An antibody Fv against a Streptomyces GNAT family acetyltransferase

An aspartate at the end of a loop, just where a helix begins, marks the site that this antibody Fv is modelled to occupy on a GNAT family acetyltransferase from Streptomyces. All structures and binding outcomes here are computed predictions, not measurements.

Target: MSDPEIRDDRAAGRLEAVSGGEVVGRIEYFVLESPERALVPVHTVVEPAHEGKGIAGSLARELYALAGREHSAVASLCPYVTKWAERHPDEAQPADEALHAAAKDWLRAHPGRF

Starting design: VH: QVQLQESGPGLVKPSETLSLTCTVSGFSGSNYSWHWVRQAPGKGLEWLGVILPSGSAIYNTPFTSRLTISVDTSKNQFSLKLSSVTAADTAVYYCARFASKGNVHWGQGTLVTVSS VL: EIVLTQSPDFQSVTPKEKVTITCRASQSIGRILHWYQQKPDQSPKLLIKHATTLESGIPSRFSGSGSGTDFTLTINSLEAEDAATYYCQQRYDLPLTFGQGTKLEIK

Binder residues carry the prefix HC (heavy chain) or LC (light chain), and unprefixed residues belong to the target. Numbering runs sequentially along each chain and follows no antibody scheme.

The aspartate, Asp96, forms a salt bridge with LC Arg91 in the starting model. The heavy chain reaches the loop from Ser34 to Glu36, another loop at His71, and the helix bearing Ala101 and Asp105. Each variant is made from the working design, the best so far, and compared with it.

Variant 1. LC Y92H/L94N alters CDR-L3, where LC Tyr92 grazes Glu97 and LC Leu94 rests against it. After these substitutions, the binder is predicted to show a large loss in affinity. It docks differently, with LC His92 against Arg113 and LC Asn94 brushing Ala109 and His110. Lost nonpolar contact at Glu97 may be responsible, though the two effects cannot be separated here.

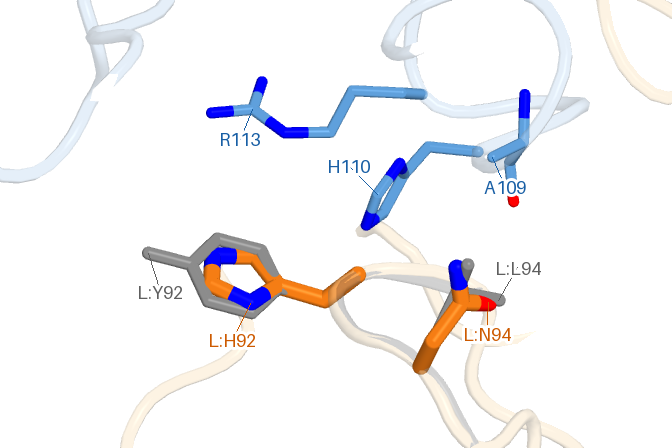
LC Y92H/L94N near Ala109, His110 and Arg113, with old side chains gray, new ones orange and target residues blue. The close-ups each come from a single predicted structure, whose polar contacts are dashed; a bond that most other predictions lack is treated as absent in the text.

Variant 2. HC S100P/K101R changes CDR-H3. HC Ser100 lies against Ala95 and Asp96, hydrogen-bonds to the Asp96 backbone and uses its own backbone to bond Glu36, while HC Lys101 bonds to the backbone of His71. Taken together, the substitutions appear to disfavor binding strongly in the model. No reliable pose emerges. Proline lacks both a hydroxyl and a backbone NH, which could explain the loss, but it is not tested alone.

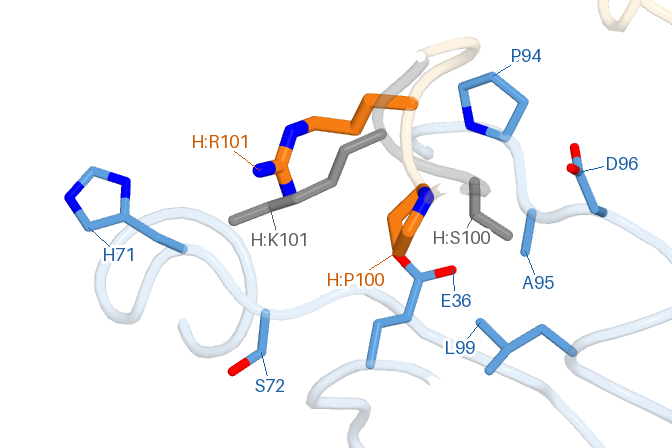
HC S100P/K101R overlaid on the earlier pose, near Glu36, His71, Ala95 and Asp96.

Variant 3. HC N31Q/S100M replaces the same serine along with HC Asn31 of CDR-H1, whose backbone bonds to Ser34. Applied to this binder, the pair yields a much looser predicted complex. The model cannot place the Fv with confidence. Methionine cannot reproduce the serine's side-chain hydrogen bond, although the longer glutamine may also contribute.

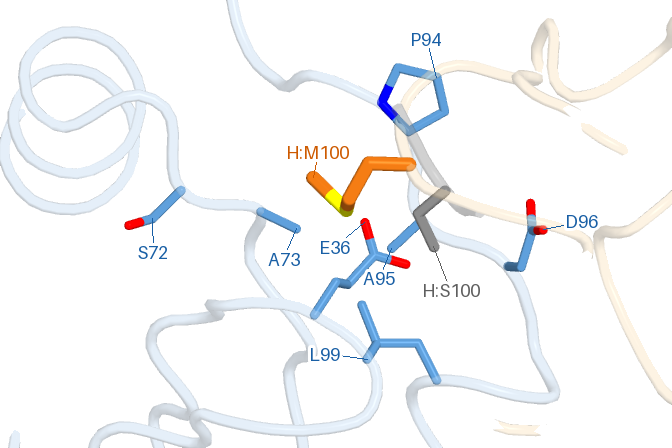
HC S100M overlaid on the earlier pose, near Glu36, Ala95 and Asp96.

Variant 4. HC Y32F/F98W exchanges two aromatics that make only glancing contact, HC Tyr32 of CDR-H1 with Pro35 and HC Phe98 of CDR-H3 with Asp96. In this variant, the computed association is far weaker than in the working design. No dependable pose is found. Such light contacts do not explain the loss; perhaps these rings support the shape of the binder's loops.

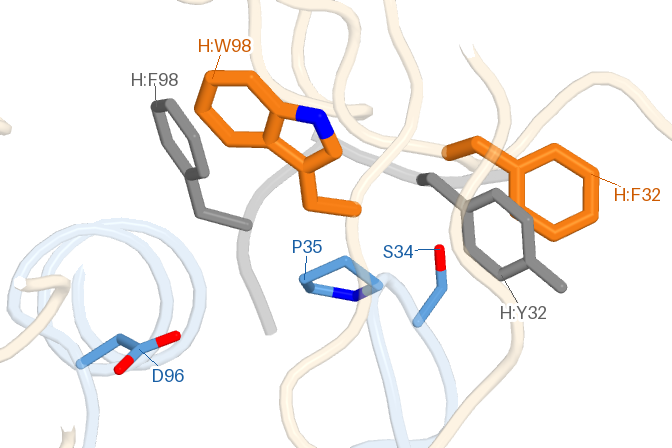
HC Y32F/F98W with Ser34, Pro35 and Asp96.

Variant 5. HC I58H/S100H replaces HC Ile58 of CDR-H2, which just reaches Ala101, and the CDR-H3 serine that links Glu36 and Asp96. Per the model, the pair probably boosts affinity, and it enters the working design. The pose shifts, and HC His58 and HC Ser56 both hydrogen-bond to Asp105, while HC His100 only skims Glu36 and Asp96. HC Asn31 moves from Ser34 to Pro35, and some other packing on that loop is lost. Better pairing of the Asp105 carboxylate is a plausible cause, but neither histidine can be credited alone.

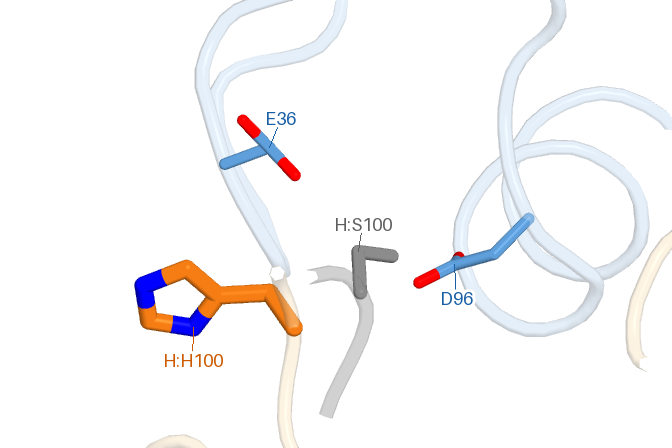
HC S100H in the new pose, with Glu36 and Asp96.

Variant 6. LC Y92H is now made singly. In the current pose, LC Tyr92 lies against Pro94 and the target's His100, and its backbone bonds to the latter. With the substitution in place, predicted binding is weaker than for the working design. The backbone bond survives but the packing does not, suggesting that the smaller, more polar ring covers this patch less well.

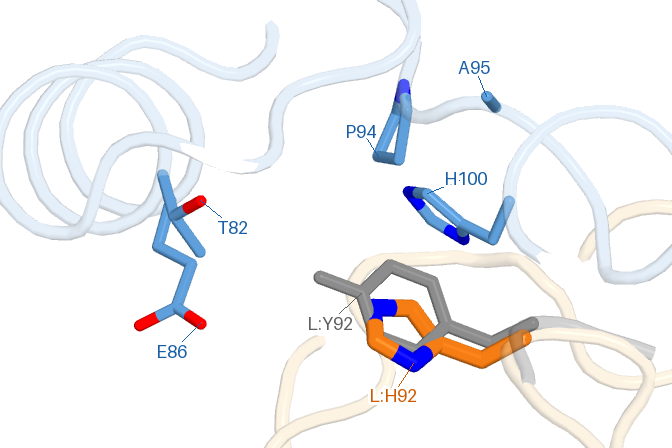
LC Y92H with the target's Pro94, Ala95 and His100.

Variant 7. HC S56D/LC S28F replaces a CDR-H2 serine bonded to Asp105 and a CDR-L1 serine at the edge of Glu86. After these changes, the binder is expected to lose much of its affinity. It adopts another pose, in which HC Asp56 forms a salt bridge with Lys83 and LC Phe28 has no lasting partner. Repulsion between the new carboxylate and Asp105 may drive the move, though the phenylalanine could share the blame.

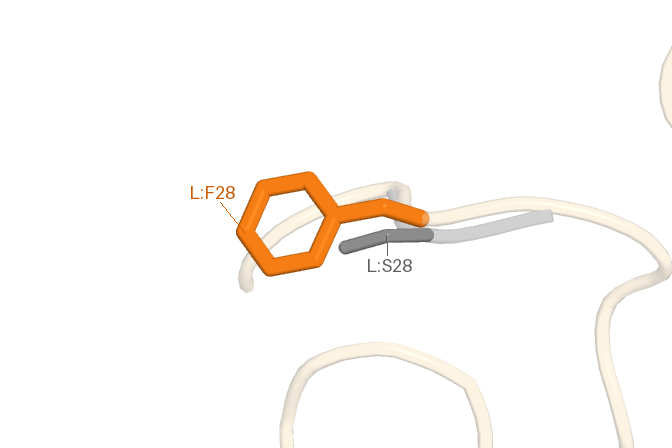
LC S28F in the new pose, with no target residue close enough to draw.

Variant 8. HC H58K puts lysine in place of the histidine that bonds to Asp105. Taken on its own, it appears to disfavor modelled binding severely. The complex has no well-defined arrangement. A positive charge near an aspartate is evidently not enough, and the ring's shape or hydrogen-bond geometry may matter more.

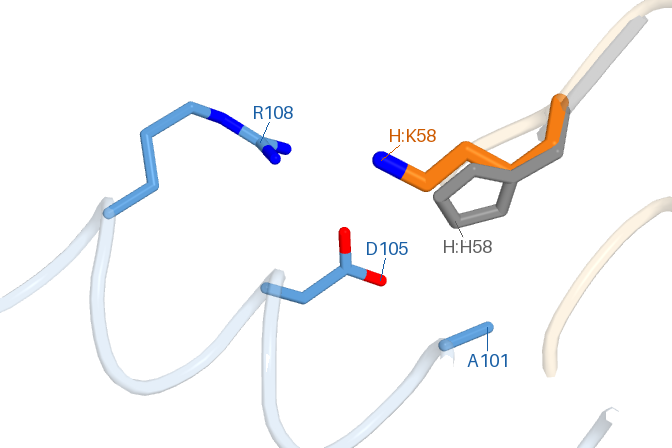
HC H58K overlaid on the earlier pose, near Ala101, Asp105 and Arg108.

Variant 9. HC S56F exchanges another partner of Asp105 for an aromatic ring. Applied to the working design, it yields a far looser binder by prediction. HC Phe56 finds no stable contact, and the pose shifts, parting HC Asn31 from Pro35 and breaking the backbone bond from LC Tyr92 to the target's His100. The position seems to suit a small hydrogen-bond donor, which neither phenylalanine nor aspartate supplies.

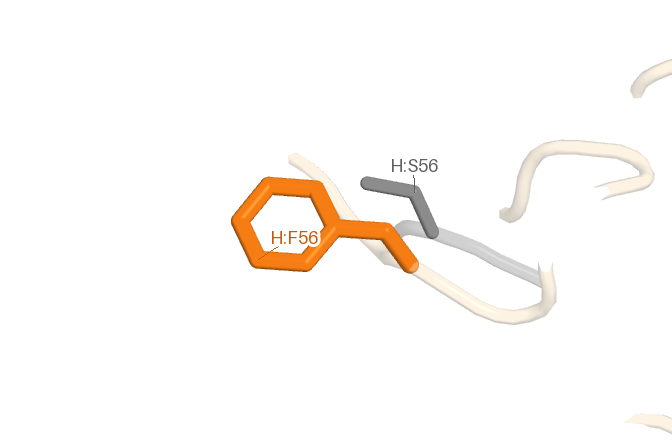
HC S56F in the new pose, with no target residue near enough to show.

Variant 10. HC L52D/LC R91Y alters both chains. HC Leu52 of CDR-H2 sits against Ala101, while LC Arg91 of CDR-L3 forms salt bridges with Asp96 and Glu97 and shares a backbone bond with the latter. In this variant, the predicted association is much weaker than in the working design. No convincing pose remains. Removing a positive charge and adding a negative one probably both suit this acidic surface poorly.

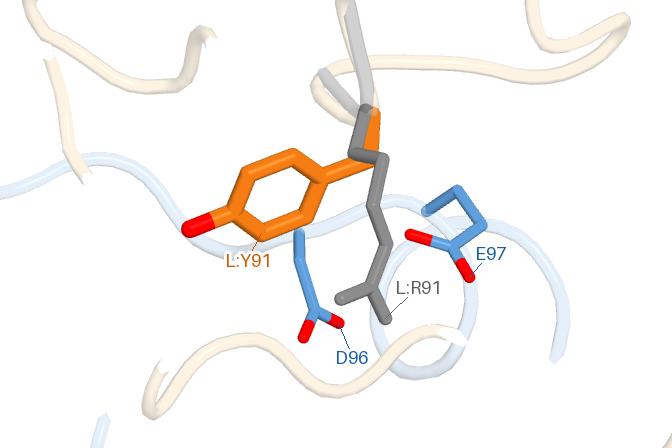
LC R91Y overlaid on the earlier pose, near Asp96 and Glu97.

Variant 11. HC H58N/LC Y92F replaces the histidine at Asp105 and removes the hydroxyl from the tyrosine that covers Pro94 and the target's His100. Per the model, this probably lowers affinity sharply. The Fv docks differently, leaving HC Asn58 without a steady partner, while LC Phe92 lies against Arg61 and bonds through its backbone to Arg61 and His88. Either original side chain may help to specify the earlier pose.

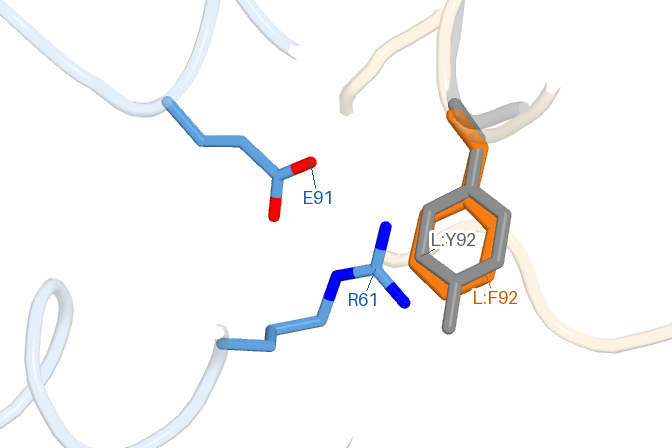
LC Y92F in the new pose, with Arg61 and Glu91.

Variant 12. LC R91K/D93E keeps both charges in CDR-L3, where LC Arg91 pairs with Asp96 and Glu97, and LC Asp93 with Lys104. With these substitutions in place, computed binding is far weaker than for the working design. The model settles on no trustworthy pose. Salt bridges depend on reach and geometry, and lysine may fail to span two carboxylates as arginine can, though the longer glutamate may also interfere.

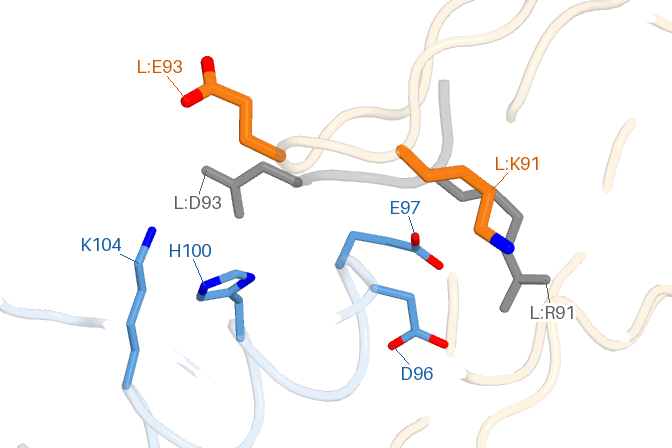
LC R91K/D93E with the target's Asp96, Glu97, His100 and Lys104.

Variant 13. HC K101R/LC L96Y replaces a CDR-H3 lysine that now has no persistent contact and a CDR-L3 leucine that rests on Glu97. After these changes, the binder shows a predicted gain in affinity, and both are carried forward. HC Arg101 lies along His71, Ser72 and Ala73 and bonds through its backbone to Glu36, while LC Tyr96 bonds to the Ala98 backbone. As the pose shifts, HC Ser54 takes over from HC Ser56 at Asp105, and HC Ser33 and HC Pro53 gain packing on the Ser34 loop as HC Asn31 leaves Pro35. The longer reach of either new side chain may account for the gain.

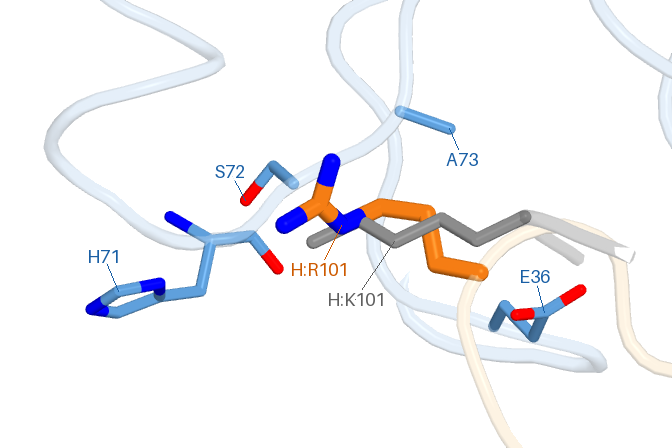
HC K101R in the new pose, with Glu36, His71, Ser72 and Ala73.

Variant 14. LC L94A shortens the CDR-L3 leucine that lies against Glu97. Taken alone, it appears to disfavor binding heavily in the prediction. The Fv can no longer be placed reliably. A charged residue such as glutamate also offers methylene groups for packing, and alanine is probably too short to cover them.

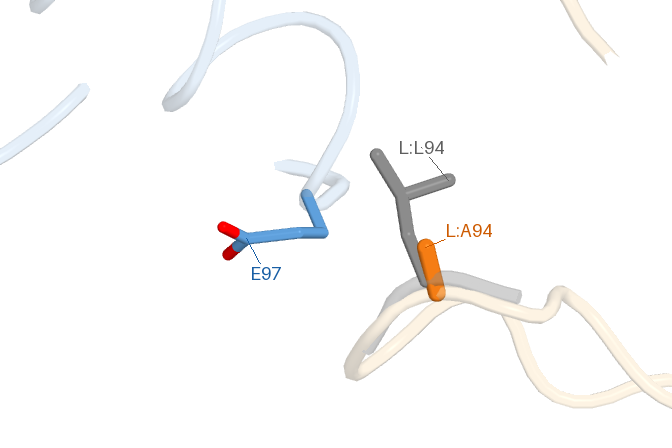
LC L94A overlaid on the earlier pose, beside Glu97.

Variant 15. LC I32N puts an amide in CDR-L1, where isoleucine contacts Pro94. Applied to this binder, it yields a tighter predicted complex and joins the working design. LC Asn32 hydrogen-bonds to Asp96, HC His100 gains a bond to the same residue, and HC Leu52 reaches Ala98. Packing is lost between HC His100 and Leu99 and between LC Arg31 and Pro89. Satisfying the Asp96 carboxylate more fully seems to outweigh those losses.

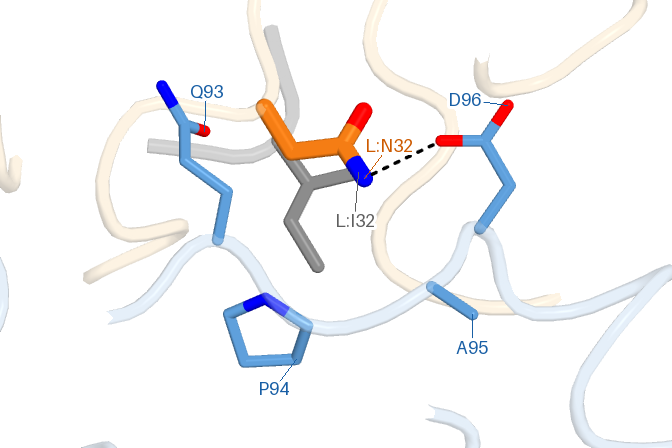
LC I32N with Gln93, Pro94, Ala95 and Asp96.

Variant 16. LC Y96H replaces the tyrosine that bonds to the Ala98 backbone. In this variant, the modelled hold on the target is much weaker than in the working design. LC His96 merely brushes Glu97 and Ala98. Histidine can donate a hydrogen bond, but it probably falls short of where the tyrosine hydroxyl reaches.

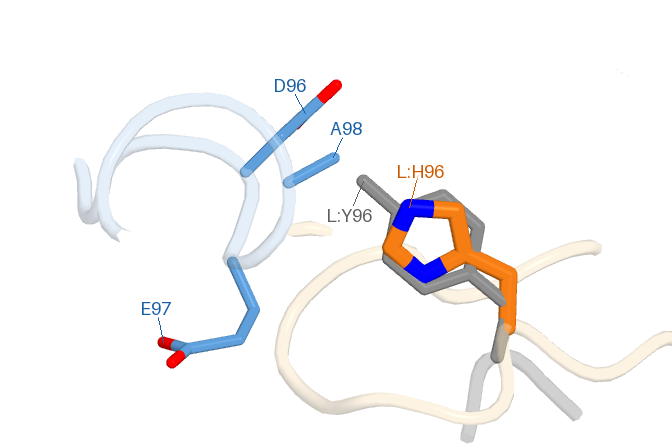
LC Y96H with Asp96, Glu97 and Ala98.

Variant 17. LC L94Y enlarges the side chain resting on Glu97. Per the model, it probably lowers affinity a great deal. No credible pose results. Since alanine also fares badly, as does asparagine within a pair, the position appears to need a nonpolar group of about leucine's size.

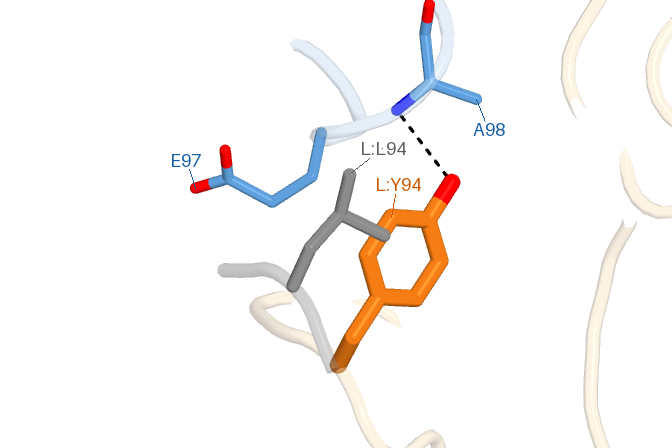
LC L94Y with Glu97 and Ala98.

Variant 18. HC H100I replaces a histidine that now contacts Ala73, Ala95 and Asp96, bonds to both the side chain and backbone of Asp96, and meets Glu36 through its own backbone. With isoleucine in place, expected binding is far weaker than for the working design. The model gives no secure placement. Like proline and methionine, isoleucine lacks the side-chain donor that serine and histidine offer Asp96, which is a likely reason.

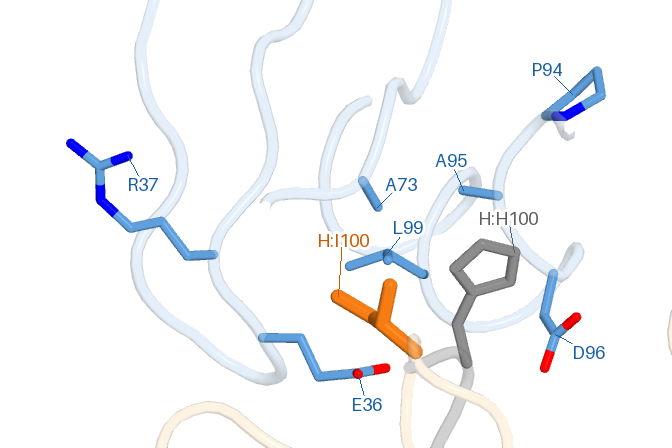
HC H100I overlaid on the earlier pose, near Glu36, Ala73, Ala95 and Asp96.

The best design overall is variant 15, which carries HC I58H/S100H/K101R and LC I32N/L96Y. It is predicted to bind far better than the starting design, and its interface is modelled with confidence.

Final design: VH: QVQLQESGPGLVKPSETLSLTCTVSGFSGSNYSWHWVRQAPGKGLEWLGVILPSGSAHYNTPFTSRLTISVDTSKNQFSLKLSSVTAADTAVYYCARFAHRGNVHWGQGTLVTVSS VL: EIVLTQSPDFQSVTPKEKVTITCRASQSIGRNLHWYQQKPDQSPKLLIKHATTLESGIPSRFSGSGSGTDFTLTINSLEAEDAATYYCQQRYDLPYTFGQGTKLEIK

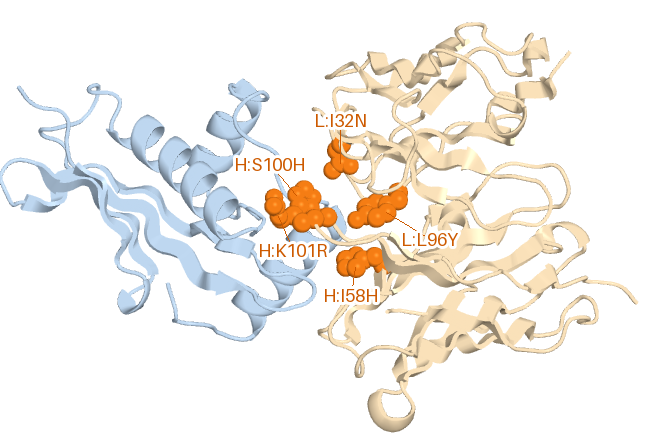
The whole final complex, with the target pale blue, the binder pale orange and side chains that differ from the start as orange spheres.

The predictions favor a binder that surrounds Asp96 with hydrogen-bond donors: arginine at LC 91 for the salt bridge, asparagine at LC 32 and histidine at HC 100. Along the adjoining helix, they favor leucine at LC 94 against Glu97, tyrosine at LC 96 to reach the Ala98 backbone, leucine at HC 52 over Ala98 and Ala101, and small hydroxyl side chains at HC 54 and HC 56 for Asp105. Arginine at HC 101 covers His71 to Ala73, while the CDR-H3 backbone holds Glu36. Histidine at HC 58 and tyrosine at LC 92 are also preferred to the replacements tried, although neither is among the main contacts of the final model.

The predictions argue against new acidic residues in CDR-H2, nonpolar side chains at HC 56 or HC 100, and a much smaller or larger residue at LC 94. Even substitutions that preserve charge or aromatic character can be costly in the model, so this site appears to select for the length and shape of a side chain as well as its chemical class.